User: The target is a Fis family transcriptional regulator from Bacillus.

Target sequence: MGAAEHQYKEIILTNGGVCLVDEEDFYYLSKFKWHKRKSDGYVARTVYDKGNFKTIRMHREILKPPPELVVDHINRDKLDNRRENLRIATRSQNTANSIKPSTNKSGYKGVHYRKDQRKWRACIRVNQKNISLGQYDDPEKAARAYNKAAVEYFGEYARLNELPKEDE

Starting minibinder: MEELFIRLALAGVEDDEIEFAKKLWKKYHRYISEDDFFNIMQAFANKEIDYDDVMNIVEEFKANQ

Computed backbone of the complex, before any changes:
């Protein structure tokens, strides 16, 4: 990272590793124990109060956005919680900046090569269930099928594969 | 405290989770009441919170003493 003149501190995470914060936030944040959530990769803590559990995410705690807005990591490193790397954004803006989860080969969400069939398979995960979207000769076609299904299931908040646009 | 673990068993917590609870209680019993610990372990058994959440919470209790 090229933010050489910025004063920062490291907070040790209870499940390993560190995250970066500004020195001005360090004192407050260090009063608590933080960990990296395996499910979404955000630095978080879980508050317990008389039988109630609440997850607090560090980047949101720093910027305290309005409830309808999200906080985005500009460089896409969720362990870098310095304020210069955080911005308040709409969900549409956040989706445009997201890192595509992928295997080492396809680079597209929900797209896997099936060597036995010599085709690319598209799948989408909805409510903890995988739904097959078919098999395609071309990984971009499988990625477009994923994008179409993602819009149908998740609406305008779908995280889509970046592809050349087609007329639809 | 054996009564605590009987409570957990009656609440449907499985034997392997009770063994985890026993090990955890040995380390943290001075910082957490039995009722709070019961609530934490029940939430863990019900998958409302995971292992990392449990450790985060009990370390918070320890740090606040």
């Amino acid at each position: 990272m090229g933010a050489a003149e910025h004063q920062y501190k490291e907070i040790i995470l209870t499940n390993g590793g560190v995250c970066l914060v500004d020195e001005e936030d360090f004192y407050y944040l260090s009063k608590f124990k933080w960990h990296k959530r395996k499910s979404d990769g955000y630095v978080a803590r879980t508050v317990y109060d008389k039988g109630n559990f609440k997850t607090i995410r560090m980047h949101r705690e720093i910027l305290k956005p309005p409830p309808e807005l999200v906080v985005d990591h500009i460089n896409r490193d969720k362990l870098d919680n310095r304020r210069e790397n955080l911005r308040i954004a709409t969900r549409s803006q956040n989706t445009a900046n997201s890192i595509k989860p992928s295997t080492n080969k396809s680079g597209y969400k929900g797209v896997h090569y099936r060597k036995d069939q010599r085709k690319w398979r598209a799948c989408i995960r909805v409510n903890q269930k995988n739904i097959s979207l078919g098999q395609y000769d071309d990984p971009e076609k499988a990625a477009r099928a994923y994008n179409k299904a993602a819009v149908e299931y998740f609406g305008e908040y779908a995280r889509l594969n970046e592809l050349p646009k087609e007329d639809e | 405290m054996e009564e605590l673990f009987i409570r957990l068993a009656l609440a449907g917590v499985e034997d392997d989770e009770i063994e985890f609870a026993k090990k955890l209680w040995k380390k943290y019993h001075r910082y957490i009441s039995e009722d709070d610990f019961f609530n934490i372990m029940q939430a863990f058994a019900n998958k409302e919170i995971d292992y990392d959440d449990v450790m985060n919470i009990v370390e918070e209790f320890k740090a606040n003493q």

Advisor: All structures and outcomes here are model predictions, not experimental results.

User: How would binding shift if the binder took on p.Glu60Met?

Advisor: It is predicted to weaken. Glu60, in binder helix 4, has no steady target contact, and with methionine the binder cannot be placed reliably. No specific lost contact explains this.

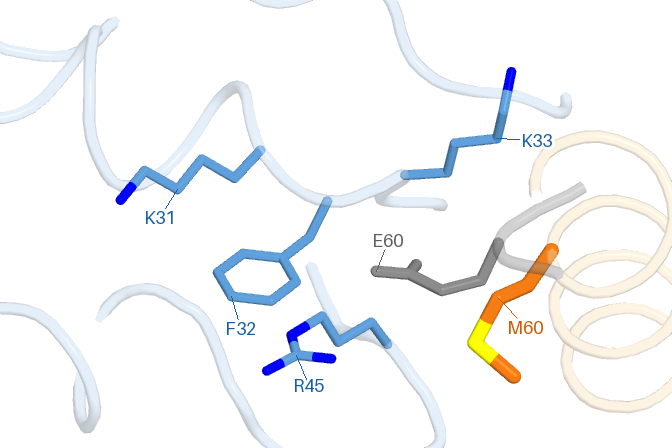
The p.Glu60Met replacement near target Lys31, Phe32, Lys33 and Arg45, with the old side chain gray, the new one orange and target residues blue. Throughout, dashed lines are the polar contacts of just the one model drawn; the text follows the consensus of the predictions, so the two can differ.

User: True or false: p.Ala63Met changes binding very little.

Advisor: False; predicted binding improves. Ala63, in helix 4, has no lasting contact, whereas methionine rests against target Lys31, Phe32 and Lys33. Its long, flexible side chain probably suits the aromatic ring and the lysines' hydrocarbon stems. Binder Glu60 now meets Lys33 too. This becomes the best design so far.

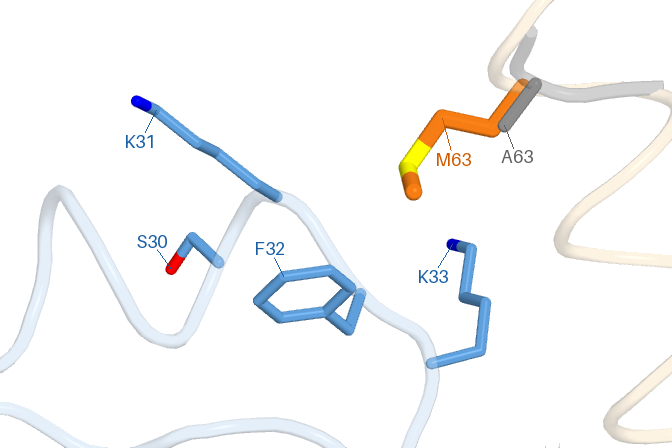
The p.Ala63Met replacement beside target Ser30, Lys31, Phe32 and Lys33.

User: Would p.Glu60Arg be worth keeping?

Advisor: No, predicted binding declines sharply. In the best design so far, Glu60 touches target Phe32 and Lys33, hydrogen-bonds to the Lys33 backbone and forms a salt bridge with Arg45. The mutant has no dependable placement, perhaps because arginine brings bulk and positive charge to an already positive patch.

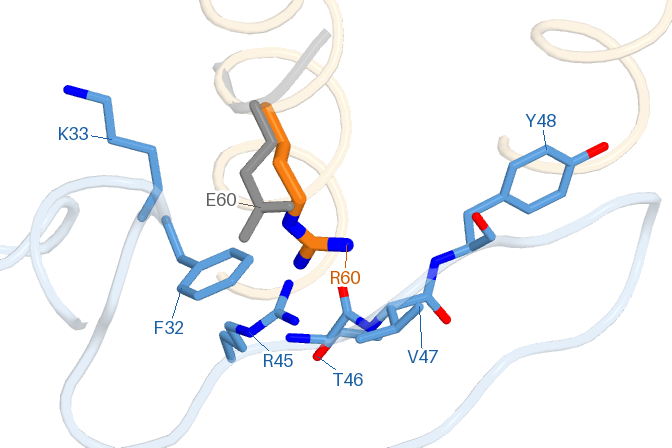
The p.Glu60Arg mutant laid onto the earlier pose, near target Phe32, Lys33 and Arg45.

User: Judge the p.Ile40His mutant: does binding drop?

Advisor: Yes, the predicted drop is large. Ile40, in helix 3, nestles against target Tyr48 and Phe53, and with histidine the binding arrangement becomes uncertain. A polar ring is probably a poor substitute for a hydrocarbon against these aromatics.

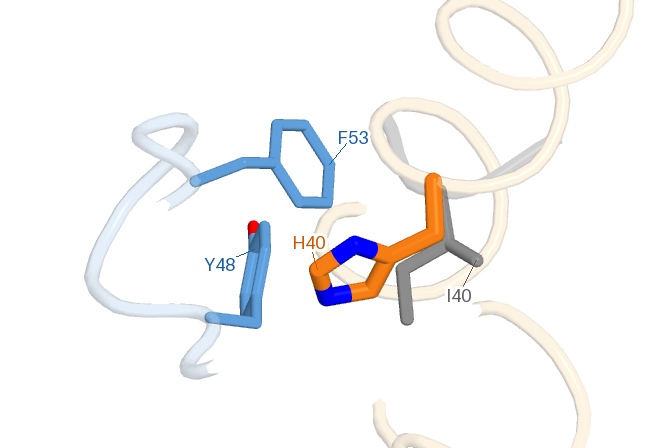
The p.Ile40His mutant laid onto the earlier pose, with target Tyr48 and Phe53.

User: Should p.Met63Ile be avoided?

Advisor: Yes, binding is expected to drop. Methionine spans target Lys31, Phe32 and Lys33, while the shorter, branched isoleucine only grazes Lys33, suggesting that reach matters here. Binder Asn56 gains a hydrogen bond to target Thr14 but loses its Lys33 backbone bond and its close fit against Lys33 and His35.

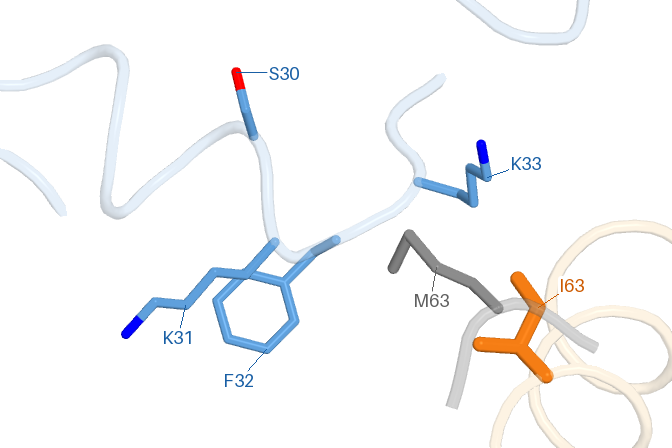
The p.Met63Ile replacement beside target Ser30, Lys31, Phe32 and Lys33.

User: Is binding better after p.Asp36Met, or not?

Advisor: Not better; it is predicted to stay about the same. Asp36, in helix 3, touches and hydrogen-bonds to target Tyr48. Methionine keeps only the touch, and binder Ile40 and Phe61 lose Tyr48 while Asn39 loses target Gly51. That hydrogen bond seems dispensable, but the replacement is not carried forward.

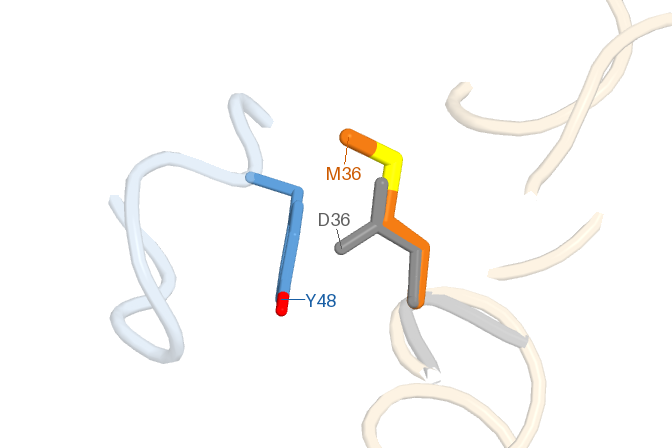
The p.Asp36Met replacement by target Tyr48, with the old binder laid onto the new pose.

User: How would binding shift with p.Asn39Thr/p.Asn56Leu/p.Ile57Thr?

Advisor: It is predicted to weaken greatly. Asn39, in helix 3, hydrogen-bonds to target Tyr48. In helix 4, Asn56 bonds to target His35 and the backbone of Lys33 and Thr46, while Ile57 lies against Thr46, Tyr48 and Phe53. The mutant finds no convincing position. Leucine's side chain cannot make those hydrogen bonds, but no single replacement can be blamed.

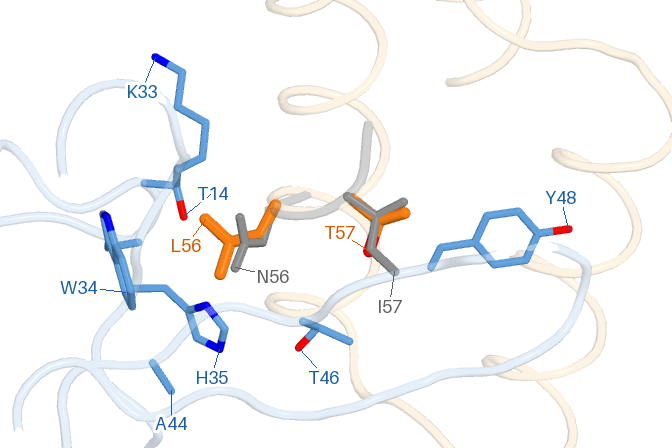
The p.Asn56Leu/p.Ile57Thr replacements laid onto the earlier pose, near target Lys33, His35, Thr46 and Tyr48.

User: True or false: compared with the best design so far, p.Ile49Val changes binding very little.

Advisor: False; modelled binding deteriorates. Both side chains touch target Phe53 from a binder loop, though the smaller valine may cover it less well. Binder Asp53 gains a salt bridge with target Arg37, but Asn56 loses its hydrogen bond to target His35, and Met63 loses Phe32.

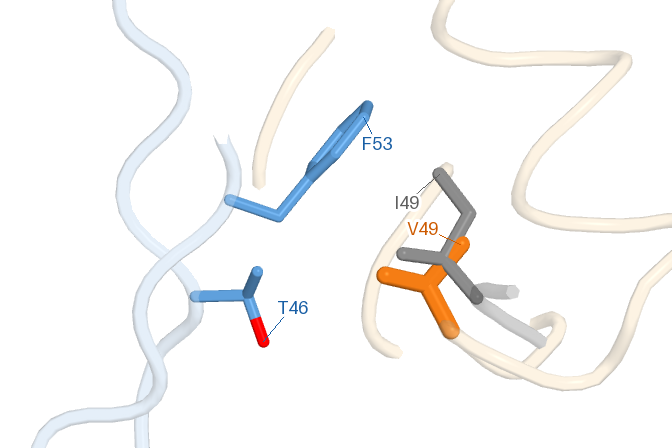
The p.Ile49Val replacement with target Thr46 and Phe53.

User: If p.Ala43Val were adopted, would it be worth keeping?

Advisor: No, computed binding falls steeply. Ala43, in helix 3, sits against target Phe53, and with valine the model cannot settle on a complex. There may be room for little more than a methyl group.

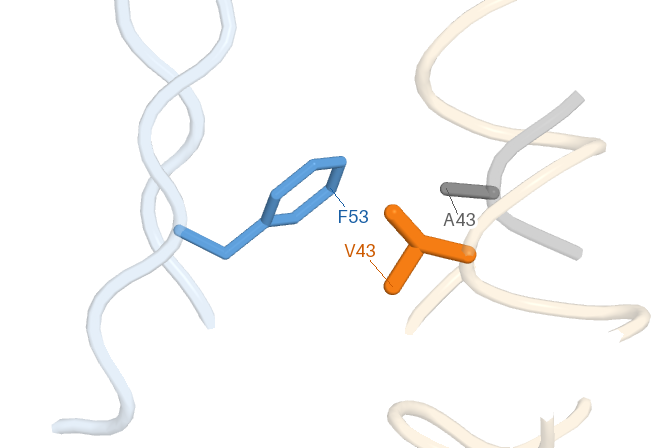
The p.Ala43Val replacement next to target Phe53.

User: Judge the p.Glu60Val mutant: does binding drop?

Advisor: Yes, by a wide margin in the prediction, and its placement is unreliable. Valine's side chain cannot reproduce glutamate's polar contacts around target Lys33 and Arg45, and it is less comfortable in a helix. Together with methionine, it suggests that this position needs a polar tip.

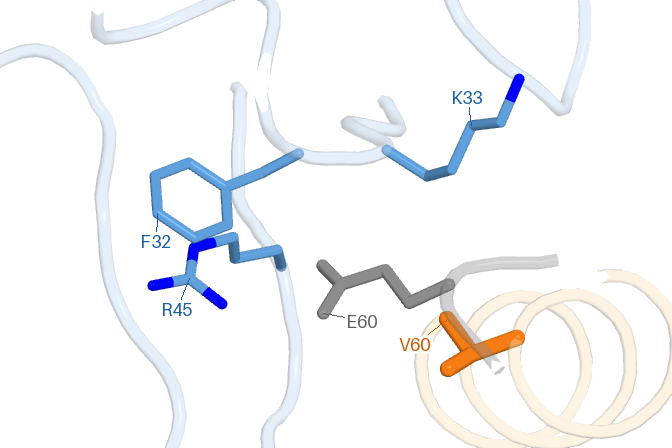
The p.Glu60Val replacement near target Phe32, Lys33 and Arg45.

User: Should p.Glu60Gln be avoided?

Advisor: No, it boosts predicted binding. Glutamine keeps the contact with target Phe32 and the Lys33 backbone hydrogen bond, but gives up the Arg45 salt bridge. Binder Asp52 and Asn56 also lose some contact around target His35 and Lys33. These losses do not explain the gain, although a neutral amide of glutamate's length may suit the backbone better. This is now the best design so far.

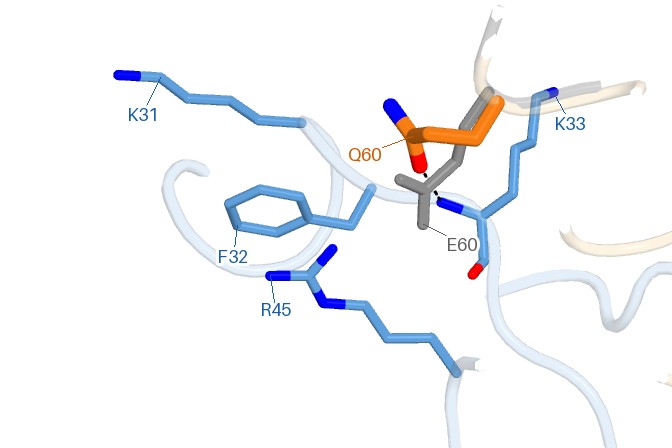
The p.Glu60Gln replacement with target Lys31, Phe32, Lys33 and Arg45.

User: Is binding better after p.Met63Val, or not?

Advisor: It is predicted to be much worse. Valine loses methionine's hold on target Lys31, Phe32 and Lys33, again pointing to reach. The binder shifts: its Asp50 and Gln60 gain hydrogen bonds to target Ser39 and the Thr46 backbone, respectively, but Gln60 leaves Phe32, Asn56 leaves Arg45 and Glu59 leaves Thr14.

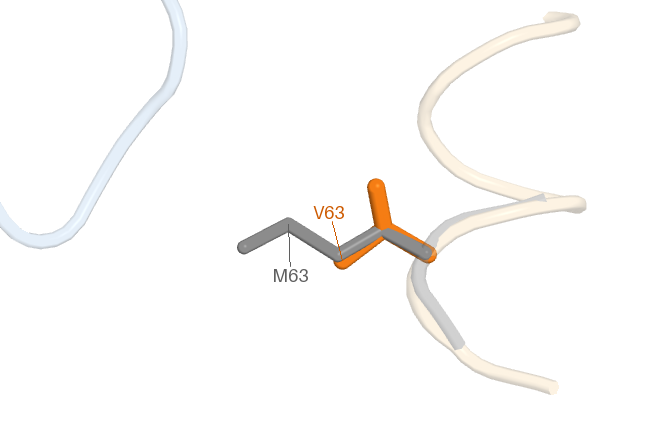
The p.Met63Val replacement, with the old binder laid onto the new pose and no target residue close enough to draw.

User: How would binding shift with p.Ile40Val/p.Asn56Ile/p.Ile57Leu?

Advisor: It would likely weaken a great deal, with no trustworthy arrangement predicted. The replacements reshape the isoleucines facing target Tyr48 and Phe53 and remove the amide that bonds to the target backbone at Lys33 and Thr46. Either could matter, and their effects cannot be separated.

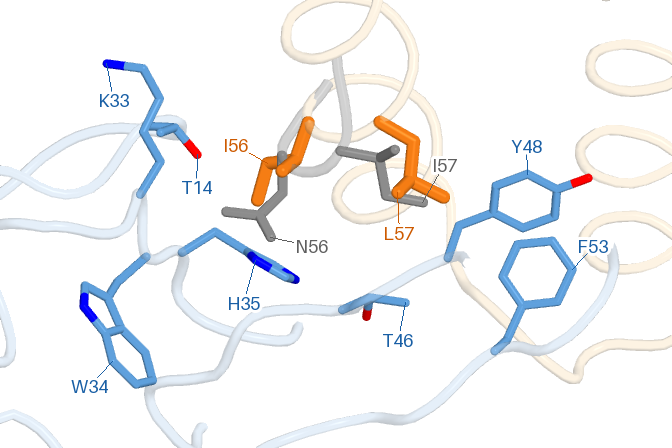
The p.Asn56Ile/p.Ile57Leu replacements near target Lys33, His35, Thr46, Tyr48 and Phe53.

User: True or false: p.Tyr51Asp/p.Asp53Glu/p.Ile57Val changes binding very little.

Advisor: False; predicted binding improves. All three sit in helix 4, and the binder repositions. Tyr51 has no steady contact, whereas Asp51 forms a salt bridge with target Lys38. Glu53 still touches target Thr46 but trades aspartate's hydrogen bond there for a salt bridge with Arg37. Val57 keeps Thr46 and releases Tyr48 and Phe53. Charge pairing plausibly helps, though no replacement earns the credit alone. Together they give the best design so far.

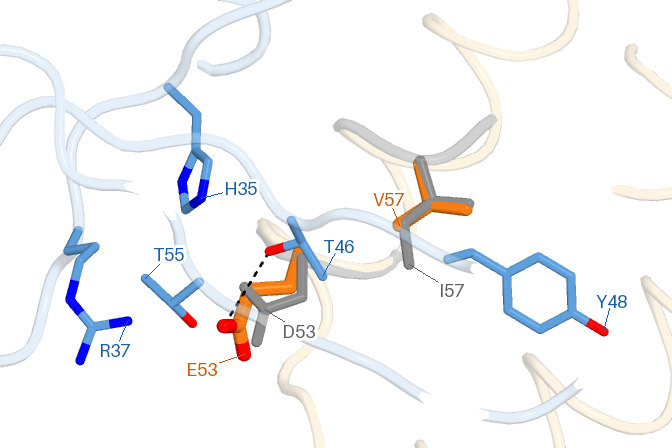
The p.Asp53Glu/p.Ile57Val replacements near target His35, Arg37, Thr46 and Tyr48, with the old binder laid onto the new pose.

User: Would p.Glu2Ser be worth keeping?

Advisor: Not especially; computed binding barely changes. Neither side chain, in the binder's opening loop, stays in contact with the target. The binder's position shifts, but the best design so far stands.

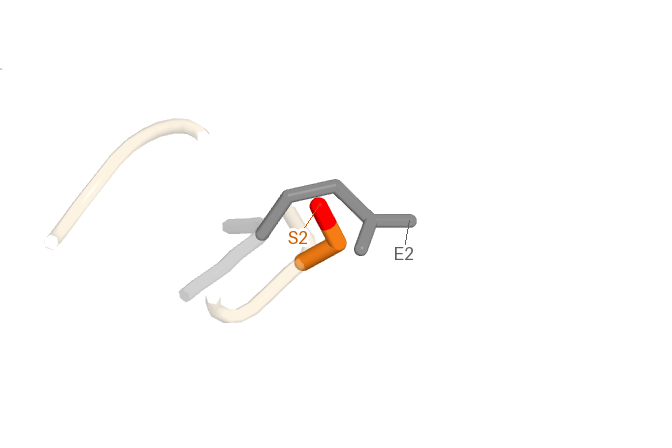
The p.Glu2Ser replacement, with no target residue close enough to draw.

User: Judge the p.Val54Ala mutant: does binding drop?

Advisor: Yes, heavily, according to the prediction. Neither residue steadily contacts the target, so valine may support helix 4 from within the binder. The binder moves, and its Asn56 loses target His35 and the Lys33 backbone bond, while Asn39 loses Gly51. New contacts from Glu53 to His35 and from Asn56 to Thr14 apparently do not compensate.

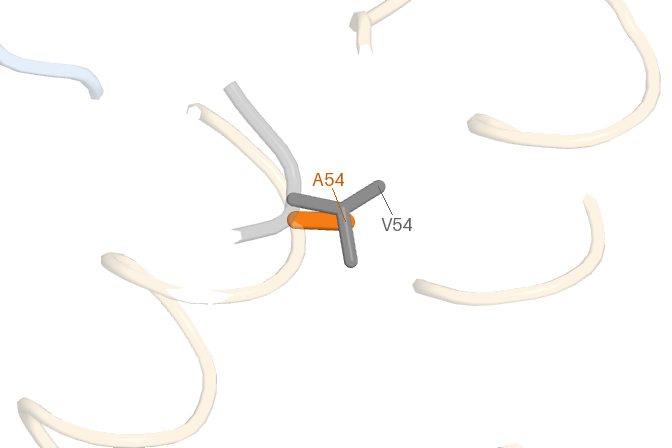
The p.Val54Ala replacement, with no target residue close enough to draw.

User: Which design is best overall?

Advisor: The one carrying p.Tyr51Asp/p.Asp53Glu/p.Ile57Val/p.Glu60Gln/p.Ala63Met. It is predicted to bind far better than the starting design, with a confidently modelled interface.

Its sequence: MEELFIRLALAGVEDDEIEFAKKLWKKYHRYISEDDFFNIMQAFANKEIDDDEVMNVVEQFKMNQ

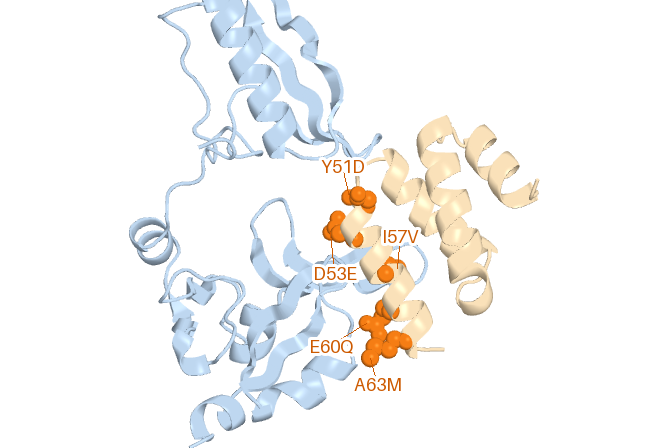
The whole final complex, with the target pale blue, the binder pale orange and side chains that differ from the start as orange spheres.

User: What does this target want from a binder?

Advisor: The predictions favor a close nonpolar fit around target Tyr48 and Phe53, using binder Ile40, a small Ala43 and Ile49, supported by Phe61. Binder Asn39 and Asp36 hydrogen-bond to Tyr48, though position 36 tolerates methionine.

Along helix 4, they favor acidic residues at 51 to 53 facing target Arg37 and Lys38, with Val57 against Thr46, though the replacements there are tested only together. Amides at 56 and 60 bond to the target backbone, and the long Met63 reaches target Lys31, Phe32 and Lys33.

They disfavor histidine at binder position 40, extra bulk at 43, shrinking 49 or 54, arginine or nonpolar residues at 60, and short or branched side chains at 63. Nonpolar residues at 56 also look risky, though that evidence comes only from combined replacements.